# Reading a nanobody interface on an FHA domain, swap by swap

## The two chains and the site

The target is an FHA domain-containing protein from an unclassified Variovorax, and the binder is a nanobody, a single antibody domain that makes contact mainly through three loops, CDR1, CDR2 and CDR3.

Target sequence: MKRSLIQLDHGLSKLTILPSNNVVIGRDSVCDVVVYDERVSRQHVRIAMSRYTSGILDLSSRNGLYVNGFKVKAGQLRHLDVIRIGNTRFRFFETAPVGPDSALALMQST

Starting nanobody: QVQLVESGGGLVQAGGSLRLSCAASGSNSEFNGIGWYRQAPGKQRELVAAIFVFGITNYADSVKGRFTLSRDNAKNTVYLQMNSLKPEDTAVYYCNVEDDKEYWGQGTQVTVSS

In silico complex, binder last:
């Protein structure tokens, strides 16, 4: 199962396929997912994934980690959960879209 | 390469107890997940109990309060204590370990007679 993030800020949604079972998200250019947001710490959160479960951990960030609006230090991530760090929001997917039209089809489905 | 050694299965009467163990060897001992799954004939494999990263622990609803997952970090071993066993707990129980790859044990049969 591949996992991905779609940034929710505005404009065209940016899909990021998570390339490994352990990824770091932060402002630092060495992170696996780099976020250009001054309220995001250099290394802000880590997402760790297994076949059936994904988890997220706050890496002692300045402004904290929010999952579905609740501040957490660590927790399970589920399909369609919303992650907020600083002013940046991502939607988490446990089934990556399989092409450019798949994400659009999901958004258009009733 | 990770090798898994499962033990503790067998035949037990309803209401009885068994303790399954799974020793993982040949790895650096950091896993994103370790635990137990089971599969009864004609059914899909299901999670029984697992320890995931960041302190996330999950039990199937059907085993909560009866089964307890524990870990011995010094032996790199996880245990499943199964109490108040029921005939519907009859299945092959598989140890599963995940990091970069997923590893499965060969399975151990648990049979609960009435």
């Amino acid at each position: 199962m591949k996992r991905s993030l779609i940034q929710l800020d505005h404009g065209l949604s940016k899909l990021t396929i998570l390339p490994s079972n352990n990824v770091v998200i932060g402002r630092d250019s060495v992170c696996d997912v780099v976020v250009y947001d001054e309220r995001v710490s250099r290394q802000h959160v880590r997402i760790a994934m297994s076949r059936y479960t994904s988890g997220i951990l706050d890496l002692s960030s300045r402004n904290g980690l929010y999952v579905n609006g609740f501040k957490v230090k660590a927790g399970q991530l589920r399909h369609l959960d919303v992650i907020r760090i600083g002013n940046t929001r991502f939607r988490f997917f446990e089934t990556a879209p399989v092409g450019p039209d798949s994400a659009l089809a999901l958004m258009q489905s009733t | 390469q990770v090798q898994l050694v499962e033990s503790g299965g067998g035949l037990v009467q309803a209401g009885g107890s068994l303790r399954l163990s799974c020793a993982a060897s040949g790895s650096n001992s950091e896993f994103n997940g370790i635990g137990w799954y089971r599969q009864a004939p004609g059914k899909q494999r299901e999670l029984v109990a697992a320890i995931f990263v960041f302190g996330i622990t999950n039990y199937a609803d059907s085993v909560k309060g009866r089964f307890t997952l524990s870990r011995d970090n010094a032996k790199n071993t996880v245990y499943l204590q199964m109490n108040s066993l029921k005939p519907e707990d009859t299945a092959v129980y598989y140890c599963n370990v995940e990091d970069d790859k997923e590893y499965w044990g060969q399975g151990t049969q648990v049979t609960v007679s009435s």

Numbering is sequential along each chain, so nanobody positions may differ from those in antibody schemes. The structures are computed models, and the effects on binding are predictions that could be wrong.

The site combines strand residues with a loop running through target Ser20, Asn21, Arg51 and Tyr52. CDR2 lies over the strands: nanobody Phe52 packs against target Ser50 and Thr53, Val53 against Ala48, Phe54 against a patch around Gly55 and Leu57, and Ile56 against Gly75 and Gln76. In CDR1, the Asn32 side chain hydrogen-bonds to the backbone of target Asn21 and Met49. CDR3 brings acidic residues: Glu98 and Glu102 meet target Arg51, while the backbone of Asp99 hydrogen-bonds to Asn21.

Each mutant below is compared with the reference, meaning the best design so far. The starting nanobody is the first reference.

## Phe52 and its neighbours in CDR2

The first mutant carries Phe52Leu and Val53Ile. In the reference, Phe52 packs on target Ser50 and Thr53, and Val53 on Ala48. The pair is predicted to be deleterious, so the reference stays. The model does not settle on a placement for either new side chain. Leucine is smaller than phenylalanine and has no aromatic ring, which may weaken the packing, though two swaps are mixed here.

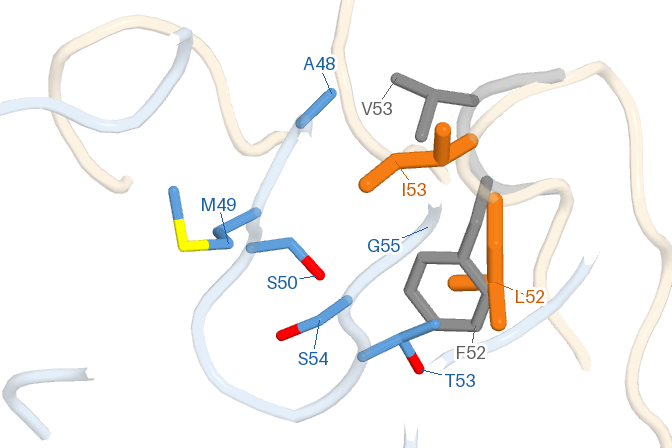
Phe52Leu and Val53Ile laid onto the earlier design's pose, near target Ala48, Ser50 and Thr53, with the old side chains gray, the new ones orange and the target's residues blue. In every panel, a dashed line is a polar contact in that particular model; the text goes by what most predictions agree on, which may be fewer bonds.

The next mutant combines Phe52Thr, Val53Ile and Glu102Lys. Glu102, in CDR3, forms a salt bridge with target Arg51; the other two positions have the contacts just described. This is a poorer predicted binder than the reference, which is kept. None of the three new residues has a reliable modelled position. Lysine would put a positive charge where a negative one faced an arginine, a plausible cost, but one that cannot be separated from the CDR2 swaps.

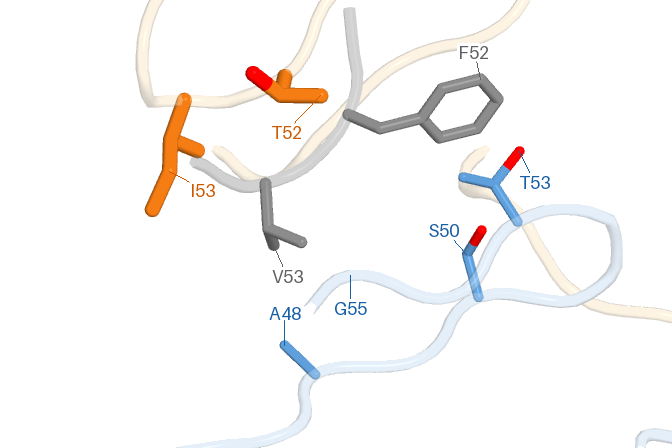
Phe52Thr and Val53Ile laid onto the earlier design's pose, near target Ala48, Ser50 and Thr53.

Phe52Leu now comes alone, with the same starting contacts to target Ser50 and Thr53. The calculation disfavors it, and phenylalanine remains in the reference. Leucine's position is again uncertain, so there are no new contacts to interpret. With nothing else changed, the predicted loss belongs to this swap, and the missing aromatic bulk is a reasonable suspect.

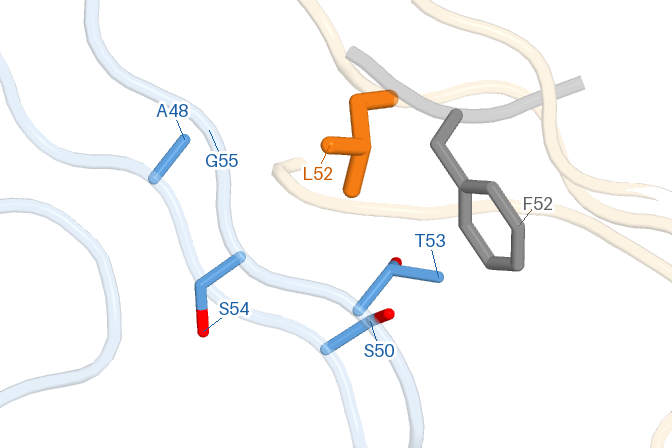
Phe52Leu near target Ser50, Thr53 and Gly55.

Another mutant joins Phe52Val to Glu98Arg. Glu98 sits in CDR3, where its side chain hydrogen-bonds to target Ser50 and to the backbone of Arg51, and packs on both residues. The mutant is less likely to bind than the reference, by the model, and neither swap is carried forward. Both new side chains lack a dependable placement. Arg98 would bring positive charge close to target Arg51, which may be unfavorable, but Phe52 has also been cut down.

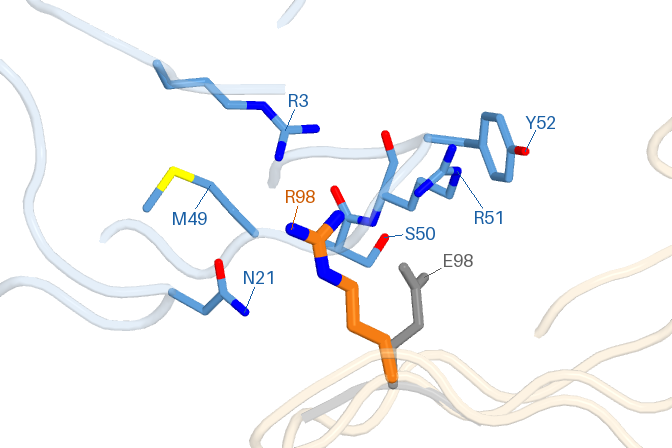
Glu98Arg laid onto the earlier design's pose, near target Ser50, Arg51 and Tyr52.

## The far end of CDR2 and the edges of CDR3

Ile56Met and Glu102Ile are tried together. Ile56 packs on target Gly75 and Gln76, and Glu102 holds its salt bridge with Arg51. The result is predicted to be neutral, and the reference is unchanged. Met56 still packs on Gln76, while Ile102 finds no lasting contact. One hydrophobic residue replacing another may explain the tolerance at 56; the lost salt bridge has no visible net cost in this pairing.

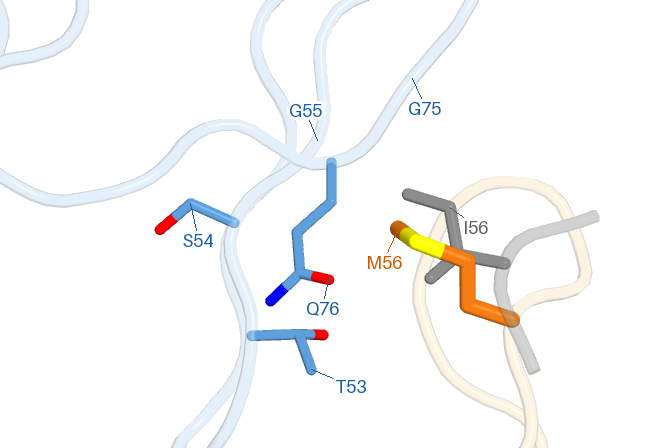
Ile56Met near target Gly75 and Gln76.

A triple mutant carries Asn32His, Phe52Val and Phe54His. Asn32 hydrogen-bonds to the backbone of target Asn21 and Met49, Phe52 packs on Ser50 and Thr53, and Phe54 covers Arg46, Ala48, Gly55, Ile56 and Leu57. The calculation disfavors the combination, so all three original residues stay. The new side chains are not confidently placed. Losing hydrophobic bulk at 52 and gaining polarity at 54 could both hurt, but the shares are unknown.

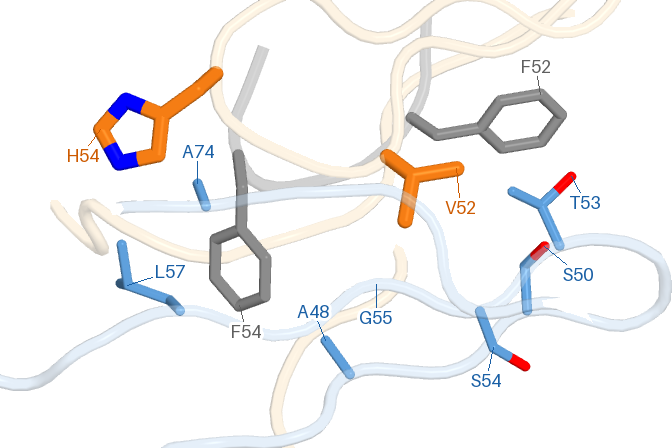
Phe52Val and Phe54His near target Ala48, Thr53, Gly55 and Leu57.

Val53Leu is paired with Asp100Trp. Val53 packs on target Ala48, and Asp100, in CDR3, makes only slight contact with Asn21. This mutant is predicted to be deleterious, and the reference stands. The model gives no trustworthy position for either replacement. Tryptophan exchanges a small, charged residue for a large, mostly hydrophobic one beside a polar asparagine, a possible mismatch, though Leu53 may contribute too.

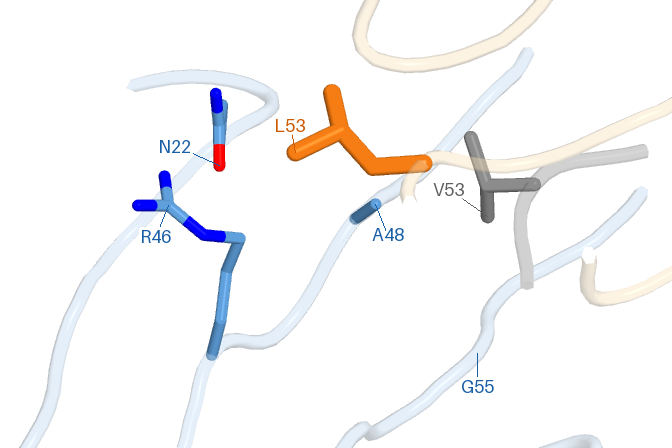
Val53Leu near target Arg46, Ala48 and Gly55.

## Position 58 and the face shared by CDR1 and CDR2

Asn58Lys is a single swap near the end of CDR2, where asparagine has no steady contact with the target. It is predicted to be beneficial, so Lys58 enters the reference. The lysine makes light contact with target Tyr52, Thr53 and Gln76, and nanobody Leu47, a framework residue, now packs on Tyr52. Lysine's greater length probably helps it reach the surface that asparagine misses.

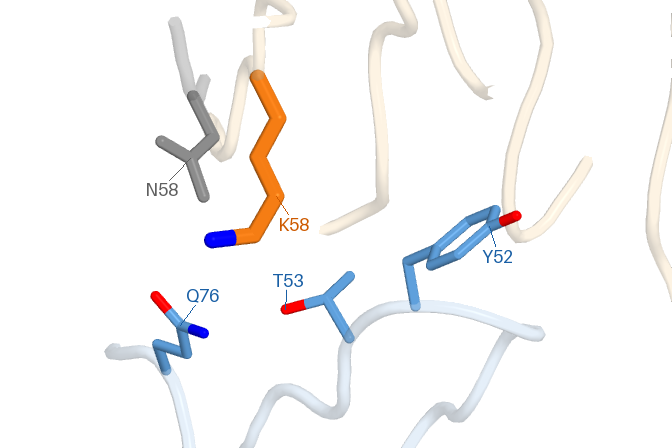
Asn58Lys near target Tyr52, Thr53 and Gln76.

Gly33Ala and Phe54Ala are next, on top of Lys58. Gly33, in CDR1, has no steady target contact; Phe54 packs across Arg46, Ala48, Gly55, Ile56 and Leu57. The pair makes a better predicted binder, and both alanines join the reference. Ala33 comes lightly against target Ser50, and Ala54 packs on Ala74 and Gly75. Elsewhere, Asn32 gains packing on Ala48 and Val53 gains packing on Gly55 and Leu57, while Asn32 loses a hydrogen bond to Asn22. The smaller residue at 54 may leave room for Val53, but the two swaps are not separated.

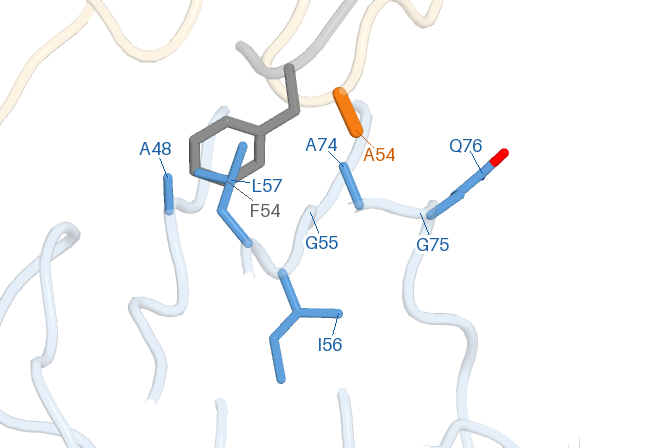
Phe54Ala near target Gly55, Leu57, Ala74 and Gly75.

## CDR1 and the acidic stretch of CDR3

Asn32Tyr, Asp99Asn and Asp100Gly now change together. In the current reference, Asn32 hydrogen-bonds to the backbone of target Asn21 and Met49. Asp99 hydrogen-bonds to Asn21 through its own backbone and also to Asn22, and Asp100 hydrogen-bonds to Asn22 and to the backbone of both asparagines. The mutant is strongly disfavored by the calculation, and nothing is carried forward. No new side chain has a confident placement. Removing two acidic groups from a polar contact area may be costly, but three changes share the large predicted loss.

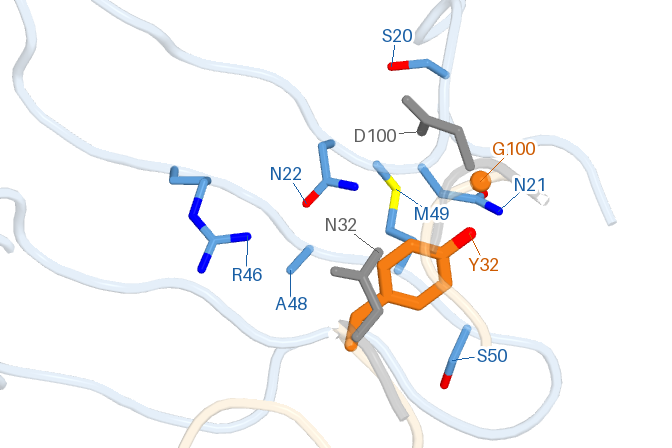
Asn32Tyr and Asp100Gly laid onto the earlier design's pose, near target Asn21, Asn22 and Met49.

In CDR2, Ala54Tyr replaces a small residue that packs on target Ala74 and Gly75. The swap is predicted to be neutral, leaving Ala54 in the reference. Tyr54 spreads over Ala48, Gly55, Ile56, Leu57 and Ala74, and Asn32 regains its hydrogen bond to Asn22. Against that, Glu30 loses a salt bridge with Arg46, and Val53 loses its packing on Gly55 and Leu57. The larger side chain's gains may simply be offset by these losses.

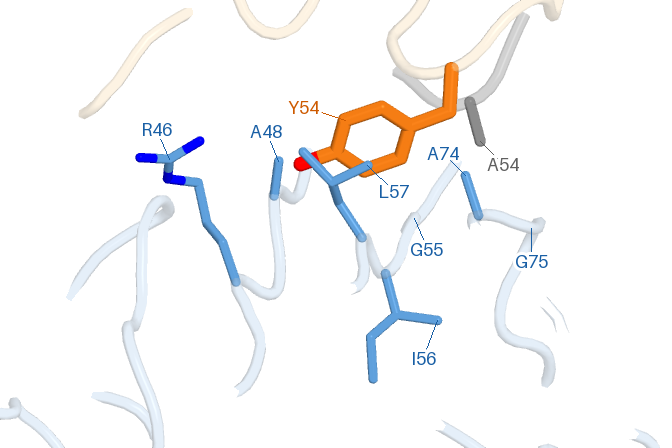
Ala54Tyr near target Ala48, Gly55, Leu57 and Ala74.

Glu30Met, Asp99Asn and Asp100Lys form another triple mutant. Glu30, in CDR1, has a salt bridge with target Arg46, while Asp99 and Asp100 hydrogen-bond around Asn21 and Asn22. By the model, the mutant is far less likely to bind, and all three acids stay in the reference. Met30 only grazes Arg46. Asn99 keeps its backbone hydrogen bond to Asn21 but loses the one to Asn22, and Lys100 is left with slight contact to Asn21. The lost polar and charged contacts fit the large drop, without showing which matters most.

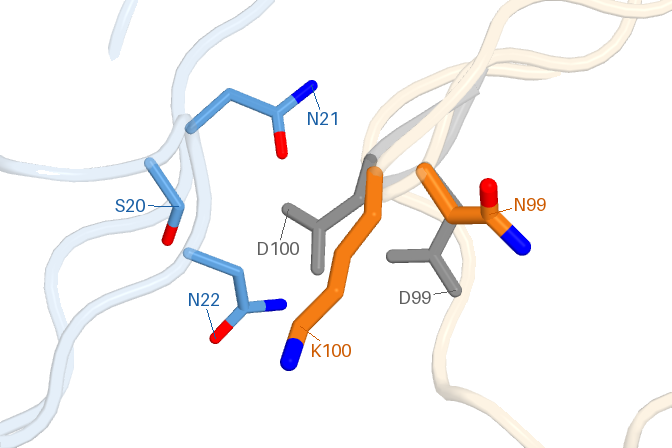
Asp99Asn and Asp100Lys near target Asn21 and Asn22.

## CDR2 again, with the edges of CDR1 and CDR3

Phe52Leu is tested again, now in the improved reference, where Phe52 packs on target Ser50, Tyr52 and Thr53. It is a poorer predicted binder, and Phe52 is retained. Leu52 packs only on Thr53. The reduced contact is consistent with leucine being smaller and lacking the aromatic ring.

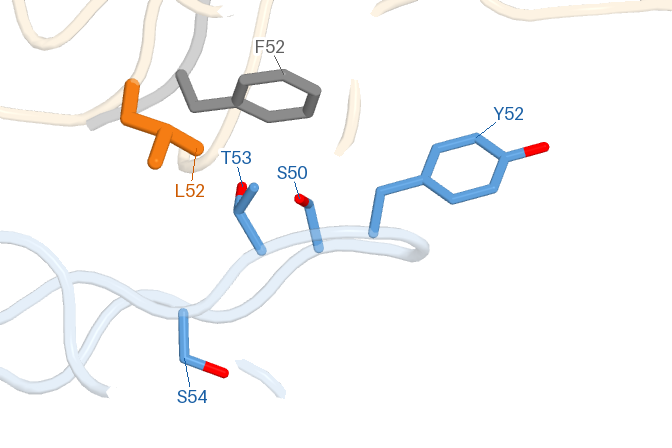
Phe52Leu near target Ser50, Tyr52 and Thr53.

The next mutant combines Ala54Tyr, Ile56Val and Asp100Glu. Ala54 packs on target Ala74 and Gly75, Ile56 on Gln76, and Asp100 hydrogen-bonds to Asn22 and to the backbone of Asn21 and Asn22. The trio is predicted to be beneficial, and all three swaps enter the reference. Tyr54 packs on Gly55, Val56 has no steady contact, and Glu100 keeps the hydrogen bonds while adding packing on Asn21. Asn32 also regains its hydrogen bond to Asn22, though Val53 loses packing on Gly55. Glutamate preserves the negative charge with a longer side chain, which may help. Since Ala54Tyr alone is neutral, it does not account for the gain by itself.

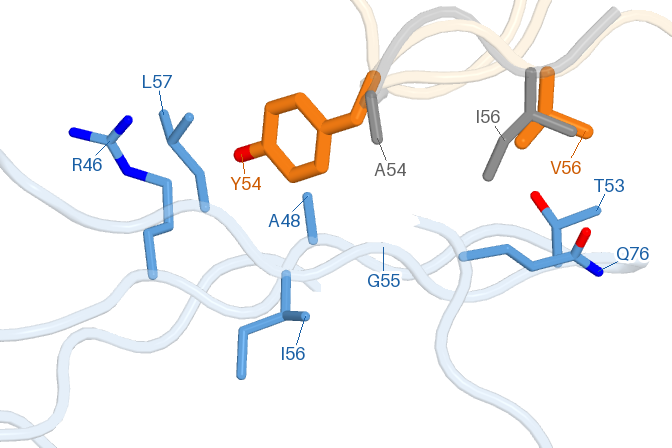
Ala54Tyr and Ile56Val near target Thr53, Gly55 and Gln76.

Asn28Thr changes a CDR1 residue that has no steady target contact. The prediction is essentially level with the reference, which keeps Asn28. Thr28 has no steady contact either, so a neutral result is unsurprising.

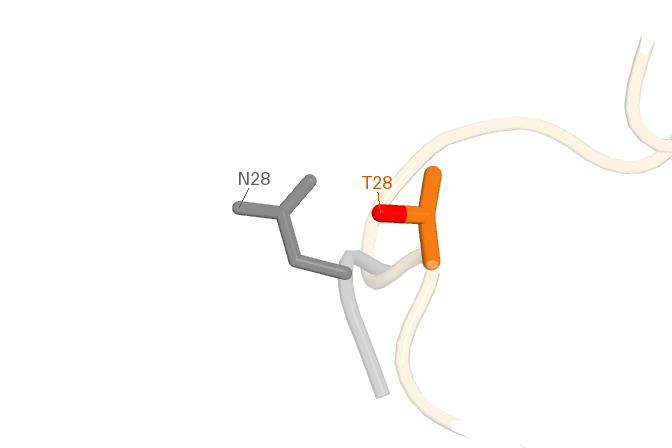
Asn28Thr in CDR1, with no target residue close enough to be drawn.

Val56Gly changes a CDR2 residue that also lacks a steady target contact. This swap is strongly favored by the calculation, and Gly56 enters the reference. Glycine makes no steady contact itself. Nearby, Lys58 now packs on target Tyr52, while framework Tyr37 loses its packing there. This modest exchange does not explain so large a predicted gain.

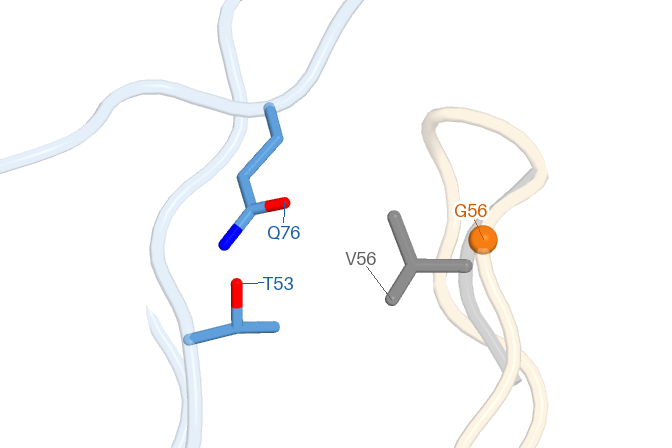
Val56Gly near target Thr53 and Gln76.

## The final interface

The last mutant is the best design overall. Relative to the start, it carries Gly33Ala, Phe54Tyr, Ile56Gly, Asn58Lys and Asp100Glu, and it is predicted to be a far better binder.

Final nanobody: QVQLVESGGGLVQAGGSLRLSCAASGSNSEFNAIGWYRQAPGKQRELVAAIFVYGGTKYADSVKGRFTLSRDNAKNTVYLQMNSLKPEDTAVYYCNVEDEKEYWGQGTQVTVSS

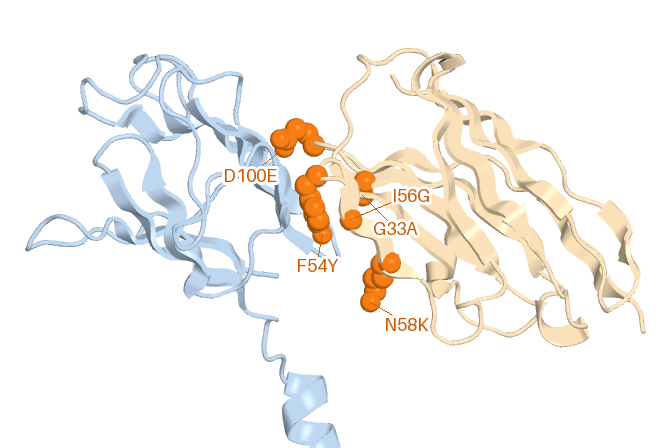
The whole final complex, with the target pale blue, the nanobody pale orange and the side chains that differ from the start shown as orange spheres.

## What this target wants from a binder

The predictions favor an aromatic residue at nanobody position 52, against target Ser50 and Thr53. Leucine is worse alone in two backgrounds, and the mutants with threonine or valine are also worse, though those carry other swaps. Val53 is best kept for now: isoleucine and leucine appear only in losing combinations, so neither is judged alone.

Position 54 is more forgiving. Alanine and tyrosine are predicted to be equivalent in one direct comparison, and the final tyrosine packs around target Thr53, Gly55 and Gln76. At position 56, the clearest advice is to try glycine, even though its contacts do not reveal why. Lysine at 58 is favored on its own and reaches toward target Tyr52.

In CDR3, the predictions favor keeping acids at 99 and 100, where they hydrogen-bond around target Asn21 and Asn22. Both mutants that remove the two acids together fare much worse, while glutamate at 100 belongs to an improved combination. Glu98 is worth keeping beside target Arg51, although its only replacement, arginine, is tested alongside a change at 52. The Glu102 salt bridge looks less critical, since losing it in one double mutant is neutral.

In CDR1, Asn32 is a sensible residue to preserve for its hydrogen bonds to the target, but its replacements are never isolated. The main things to avoid are shrinking Phe52 and stripping the negative charge from 99 and 100 together.